# Reshaping a minibinder's interface with SlyB

The target is the SlyB protein from Capnocytophaga.

Target sequence: MKKVLLMGVLASFMLVSCGTAKSPEMKRLEKQQQALKLNTELNELQMRLTQEQTNNQSLQTEATQANEEATNRTDAFSDANSASASAKKANKAQKALRKASRANRNLAKSNRRIEKLQKDITKLQEKITKLNAEVEFSK

Starting binder sequence: DKNKATYSVEHYEEGGKLYQRIVLTLESPDGKKAEMELIQELSDDESGVDEEDDRLDAAFDAASNKFIAKFIKLIQ

Predicted structure:
């Protein structure tokens, strides 16, 4: 089992590295190149996070305004002075509530995108930190 | 001597999926109540946004129509 696995693993490594033998200097350069690639990805994710946070502020305003309109239209429908609430007032309240539902839905999706971007950034930062430690340790 | 209306919305994740919970209440001065709760799964964005919005709006319209009709019937 171990001897067969070692031969299989060695053969696989030999097949993968058949084209070139890598010097310690080449391996260090490849790790540095990987670190540059990961930092580029990090910058892209951070830009997307900033863009979504700006969009989120706009969506918060839109949701706040839609919620206020929905409250106003619902209060007008529920007004006790109109003992028989008209179908027109009920329809206006429903339309305002639908608009508020959509605005809050858009905000919720934006909040989720922000959370996912923050998690991905954290994971990428941890990966970069580990890679930088490996490069430094190799001197 | 007024009807009371409340509107609340929250979002949460469960099982890797995004949900929005909407609660509407109407209460008459004499204590008659109607309540609606709608929970809708939201897709991961990008494609089909207009179709999702149409479907979710239609579901909201259906639920809110029943809610409003129930309240009107209760206060008659």
């Amino acid at each position: 089992m171990k001897k067969v696995l070692l031969m299989g693993v060695l053969a696989s490594f030999m097949l993968v590295s058949c084209g070139t033998a890598k010097s310690p200097e080449m391996k260090r350069l490849e790790k540095q190149q990987q670190a540059l690639k990961l930092n580029t990805e990090l910058n892209e994710l951070q830009m997307r996070l900033t863009q979504e946070q700006t969009n989120n502020q706009s969506l918060q305003t839109e949701a706040t305004q839609a919620n206020e309109e929905a409250t106003n239209r619902t209060d007008a429908f529920s007004d006790a002075n109109s003992a028989s609430a008209s179908a027109k007032k009920a329809n206006k309240a429903q339309k305002a509530l639908r608009k508020a539902s959509r605005a809050n839905r858009n905000l919720a999706k934006s909040n989720r995108r922000i959370e996912k971007l923050q998690k991905d950034i954290t994971k990428l930062q941890e990966k970069i930190t580990k890679l930088n430690a490996e490069v430094e340790f190799s001197k | 001597d007024k009807n009371k209306a409340t509107y609340s919305v929250e979002h949460y994740e469960e099982g890797g999926k995004l949900y929005q919970r909407i609660v509407l209440t109407l209460e008459s001065p004499d204590g008659k109540k109607a309540e609606m709760e709608l929970i809708q799964e939201l897709s991961d964005d990008e494609s089909g946004v207009d179709e999702e919005d149409d479907r979710l709006d239609a579901a909201f319209d259906a639920a809110s129509n029943k809610f409003i009709a129930k309240f009107i019937k209760l206060i008659q």

Structures and outcomes alike are computer predictions, with nothing measured in a lab.

## Charged contacts and the strand surface

Round 1 combines p.Asp44His in a binder loop with p.Asp57Glu in its helix, and the prediction stays level. His44 hydrogen-bonds to and rests against target Arg112, where aspartate formed a salt bridge. Glu57 preserves the charge and the bridges to target Arg102 and Arg105. Both seem to be adequate substitutes, but the starting design remains the baseline.

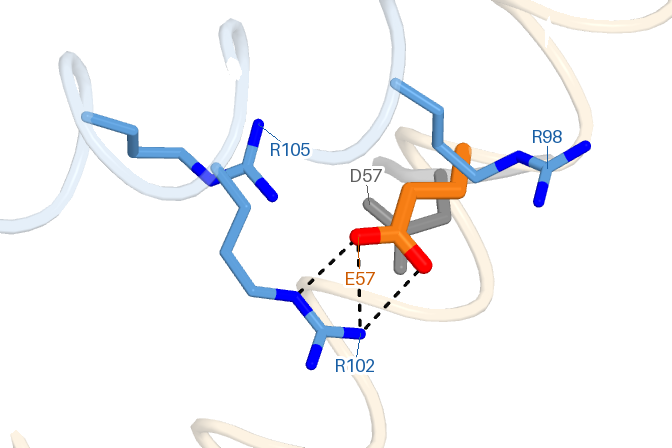
Binder mutation p.Asp57Glu is shown with the old side chain gray, the new one orange, and target Arg98, Arg102 and Arg105 blue. Here and below, any dashes link polar atoms that lie close in one sampled model; the text follows the consensus of the predictions, so the two can differ.

Round 2 places p.Leu24Trp on the second strand and comes out ahead in the prediction. Leucine touches only target Leu97, whereas the broad indole also reaches Ala93 and Gln94, probably filling space against the target helix. Nearby contacts shift: binder Tyr7 gains target Ala70 and Thr71, while binder Ile68 and Ile72 leave target Phe77. Trp24 joins the baseline.

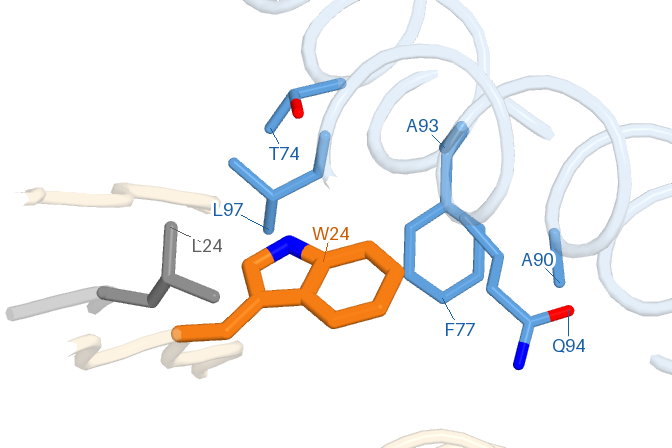
Mutation p.Leu24Trp appears among target Thr74, Phe77, Ala90, Ala93, Gln94 and Leu97.

In round 3, p.Leu18Asp on the same strand leaves predicted affinity about the same. Leucine lies against target Lys109 and Arg112; aspartate gives up the lysine and forms a salt bridge with the arginine. The backbone of binder Gly16 loses its hydrogen bond to that arginine, so gains and losses may cancel. Leu18 stays.

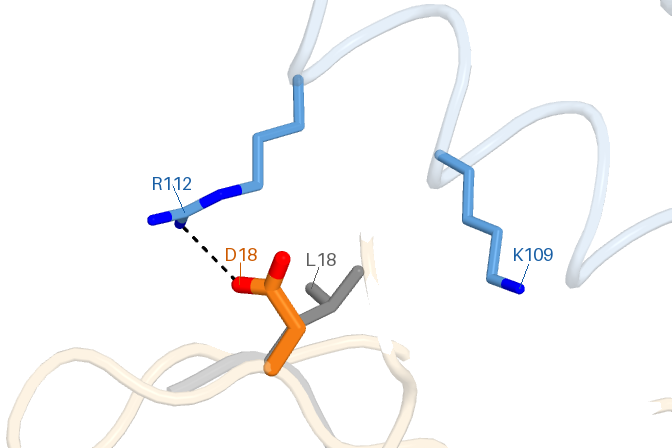
Mutation p.Leu18Asp is drawn with target Lys109 and Arg112.

Round 4 makes p.Tyr7Phe on the first strand, and predicted affinity is higher. Removing the hydroxyl ends hydrogen bonds to target Thr71 and the backbone of Asn67. The ring keeps target Leu97, while its packing against Ala70, Thr71 and Thr74 drops out here but reappears in later models. These contacts do not explain the gain, though the hydroxyl's bonds may not repay the cost of shedding water. Phe7 is carried forward.

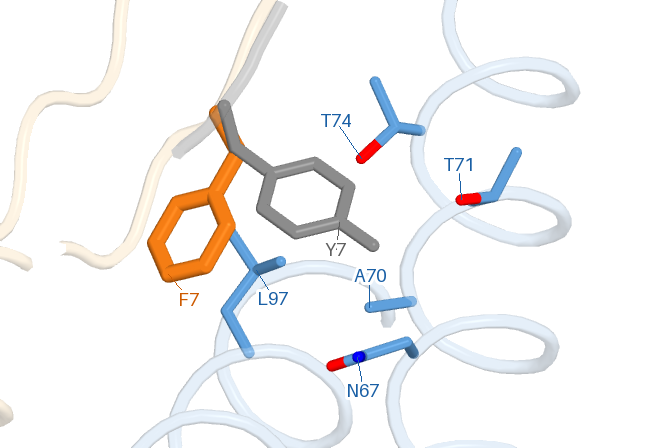
Target Asn67, Ala70, Thr71, Thr74 and Leu97 surround p.Tyr7Phe.

## The helix and its neighbours

Round 5 pairs p.Glu46Trp in a loop with p.Ser64Leu in the helix, a combination expected to hurt. Trp46 rests on target Arg113 as glutamate does, but offers no complementary charge. Leu64 still touches target Gln94 but cannot make serine's hydrogen bond, and binder Trp24 and Phe60 lose contact with that glutamine. Crowding there is plausible, although neither mutation is tested alone. Both are dropped.

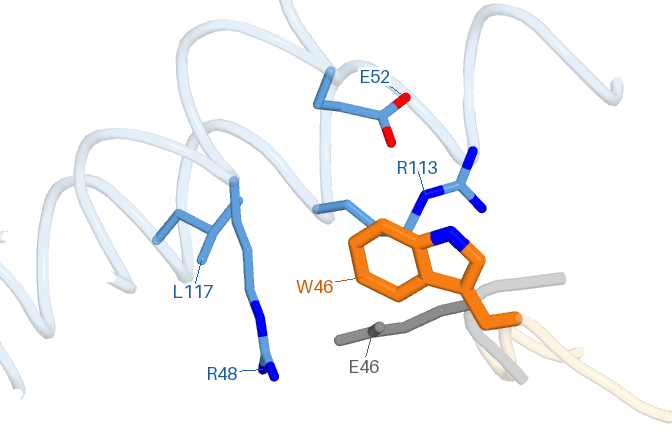
Mutation p.Glu46Trp is shown with target Arg48, Glu52, Arg113 and Leu117.

Round 6 brings p.Val9Ile on the first strand and p.Asp53Asn in the helix, a combination expected to help. Valine only grazes target Ser101 and Asn104, while the larger isoleucine settles against both and Ala100. Asn53 stays against target Arg102 and trades a salt bridge with Arg105 for hydrogen bonds to Arg105 and Asn106. Fuller packing, the amide's bonds or both could be responsible, and the two mutations enter the baseline together.

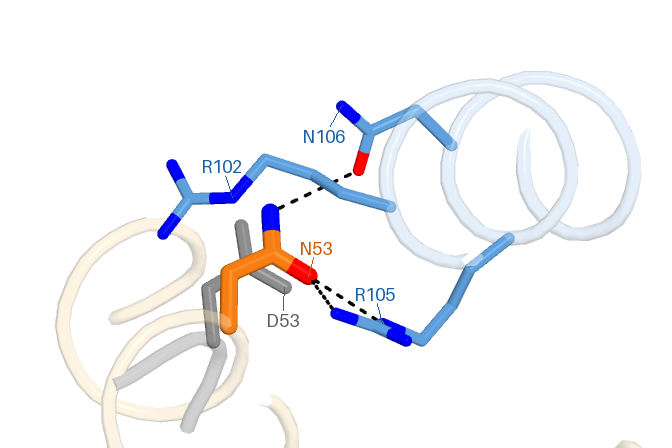
Target Arg102, Arg105 and Asn106 appear beside p.Asp53Asn.

## Around target Phe77 and Arg112

Round 7 tries p.Leu18Trp on the second strand, with no clear predicted change. The indole covers the same target residues as leucine: Ala108, Lys109 and Arg112. Its extra bulk finds no new partner, and the baseline is unchanged.

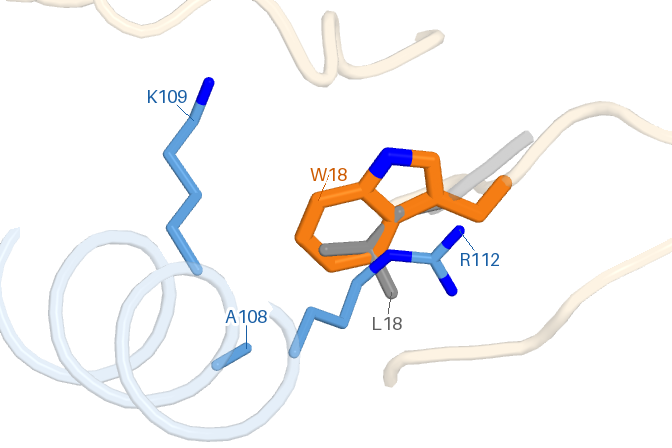
Mutation p.Leu18Trp is seen with target Ala108, Lys109 and Arg112.

In round 8, p.Asn3Ala in the N-terminal loop ties in the prediction. Asparagine's hydrogen bonds to target Ser78, Ser86 and the backbone of Phe77 and Ala80 disappear, while alanine still touches Phe77 and Ser78. Those bonds seem to add little, perhaps because water serves as well. The baseline keeps Asn3.

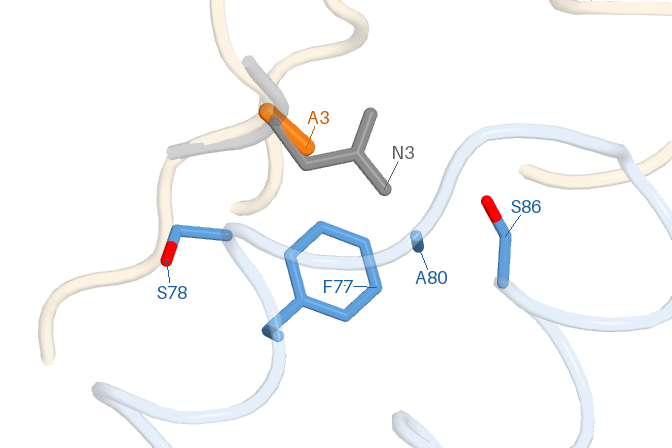
Target Phe77, Ser78, Ala80 and Ser86 frame p.Asn3Ala.

Round 9 introduces p.Leu26Met on the second strand, and predicted affinity holds steady. Either hydrophobic side chain leans on target Phe77, suggesting some freedom of shape here. Leu26 remains.

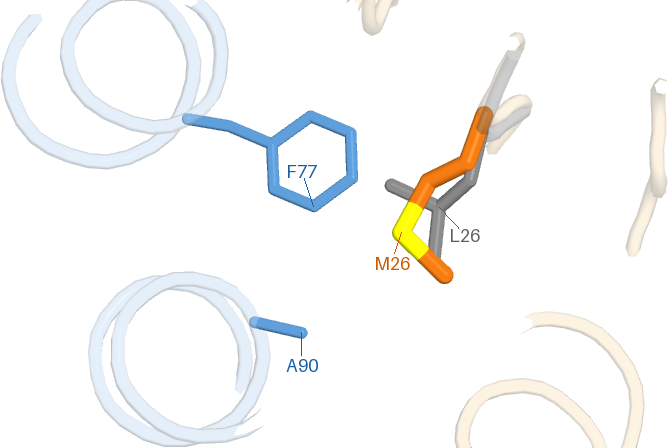
Mutation p.Leu26Met appears with target Phe77 and Ala90.

Round 10, the loop mutation p.Glu46Asn, is expected to make little difference. A hydrogen bond replaces the salt bridge to target Arg113, and the negative charge near target Glu52 goes away. Lost attraction may balance relieved repulsion, and Glu46 is retained.

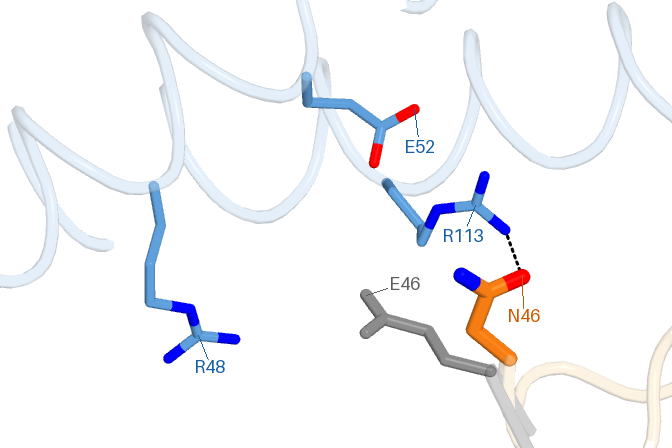
Target Arg48, Glu52 and Arg113 are drawn around p.Glu46Asn.

Round 11 puts p.Lys2Met in the N-terminal loop and draws level in the prediction. Both long side chains touch target Ser78, a contact that apparently needs no charge. The mutation is set aside.

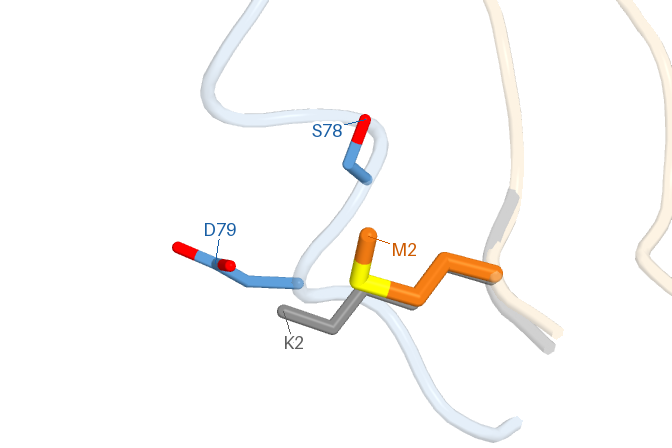
Mutation p.Lys2Met is shown near target Ser78 and Asp79.

In round 12, p.Ile72Val near the helix's end leaves modelled affinity much as it was. The shorter valine keeps target Ala87 but no longer reaches Ser86, which seems a dispensable contact. Ile72 stays.

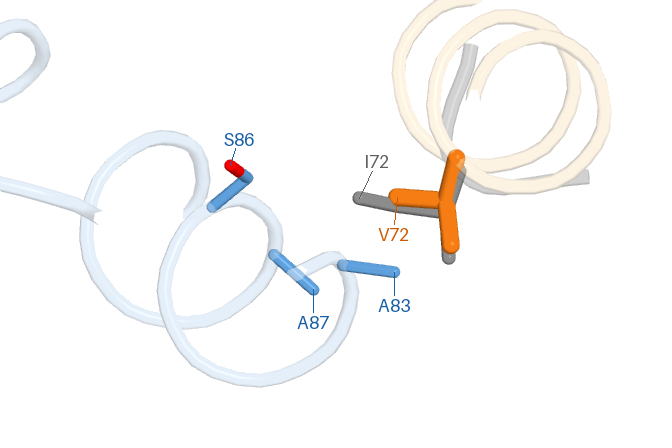
Target Ala83, Ser86 and Ala87 accompany p.Ile72Val.

Round 13 tests p.Leu18Tyr on the second strand, and the predicted effect is neutral. Tyrosine retains target Ala108 and Arg112 but loses Lys109. With aspartate, tryptophan and tyrosine all matching leucine, this position looks permissive. The baseline stands.

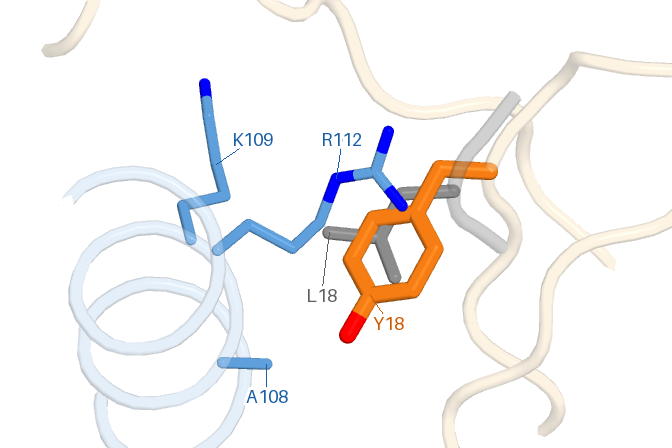
Mutation p.Leu18Tyr is drawn beside target Ala108, Lys109 and Arg112.

## The strands and the N-terminal loop

Round 14 combines p.His11Tyr on the first strand with p.Trp24Ile on the second, and comes out behind in the prediction. Tyr11 keeps histidine's contacts with target Asn104 and Ala108, adds Arg105, and hydrogen-bonds to the target backbone. Ile24, however, loses target Ala93 and Gln94 and scarcely reaches Leu97. Given round 2, the missing indole is the likelier cause, though this pair cannot prove it. Neither mutation is kept.

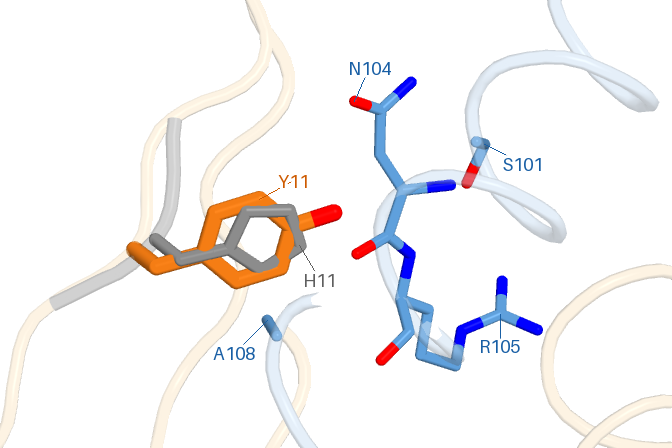
Target Ser101, Asn104, Arg105 and Ala108 appear around p.His11Tyr.

Round 15 reverses a first-strand charge with p.Glu13Lys, and predicted affinity is essentially unchanged. Glutamate pairs with target Arg112 while lying close to the like-charged Glu115; lysine pairs with Glu115 instead. One salt bridge seems to substitute for the other, and Glu13 remains.

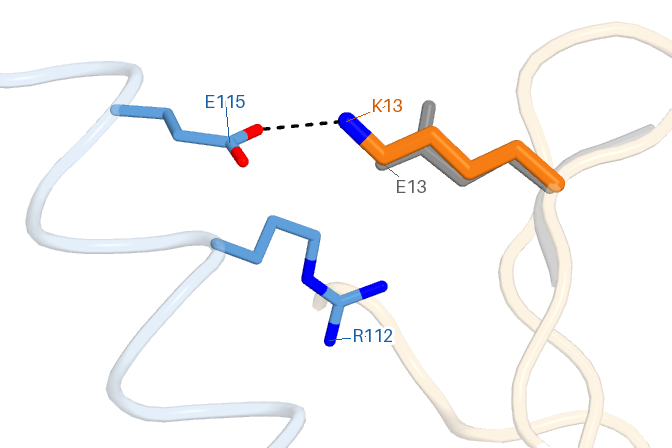
Mutation p.Glu13Lys is shown with target Arg112 and Glu115.

In round 16, p.Asn3Phe in the N-terminal loop is expected neither to help nor to hurt. The ring replaces asparagine's hydrogen bonds with packing against target Phe77, Ala80, Ser82 and Ser86. As with alanine, the site appears tolerant, and Asn3 stays.

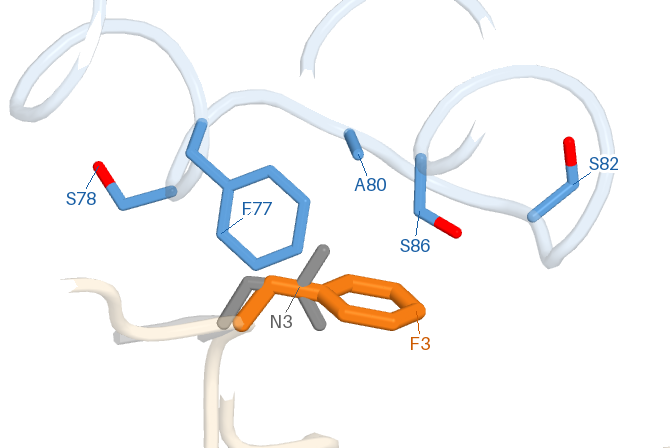
Target Phe77, Ser78, Ala80, Ser82 and Ser86 surround p.Asn3Phe.

Round 17 makes p.Phe7Tyr and p.His11Phe on the first strand, and the prediction is about even. Tyr7 keeps the ring's packing and restores hydrogen bonds to target Thr71 and the Asn67 backbone. Phe11 adds target Arg105 to histidine's contacts, while binder Leu18 loses target Ala108 and Lys109. In light of round 4, Phe11 might offset a cost of the hydroxyl, but it is never tested alone. The pair is not adopted.

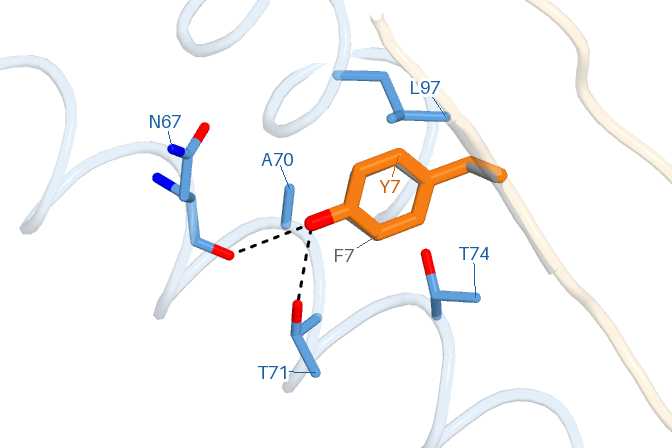
Mutation p.Phe7Tyr appears with target Asn67, Ala70, Thr71, Thr74 and Leu97.

## The whole interface

The best design carries p.Tyr7Phe, p.Val9Ile, p.Leu24Trp and p.Asp53Asn, and comes out far ahead of the start in a confidently predicted complex.

Final binder sequence: DKNKATFSIEHYEEGGKLYQRIVWTLESPDGKKAEMELIQELSDDESGVDEENDRLDAAFDAASNKFIAKFIKLIQ

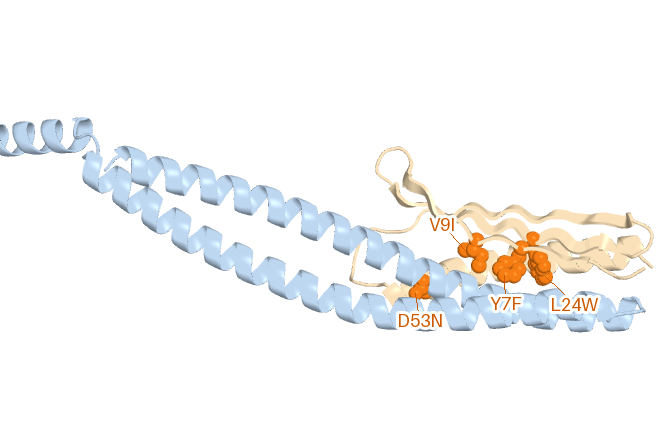
The final complex shows the target in pale blue and the binder in pale orange, with side chains that differ from the start as orange spheres.

The predictions favor a well-filled hydrophobic surface around target Leu97. The clearest preferences on the binder are a large aromatic, tryptophan, at position 24 and phenylalanine over tyrosine at position 7. Binder Ile9 and Asn53 are favored as a pair, one supplying nonpolar bulk and the other hydrogen bonds.

Around this core, the models place binder Phe60 on target Leu97 and binder Leu26 and Phe71 on target Phe77. The binder's acidic Glu52, Asp54, Asp57 and Asp61 meet the target's basic stretch of Arg98, Arg102, Arg105 and Lys109, while binder Ser64 and Asn65 hydrogen-bond to target Gln94. Most of these supporting positions are never varied, so their value is inferred from structure.

Binder positions 2, 3, 13, 18, 26 and 72 accept the substitutions tried without predicted gain. The changes to avoid, each disfavored as part of a pair, are shrinking Trp24 and putting bulky hydrophobic residues at positions 46 and 64 together.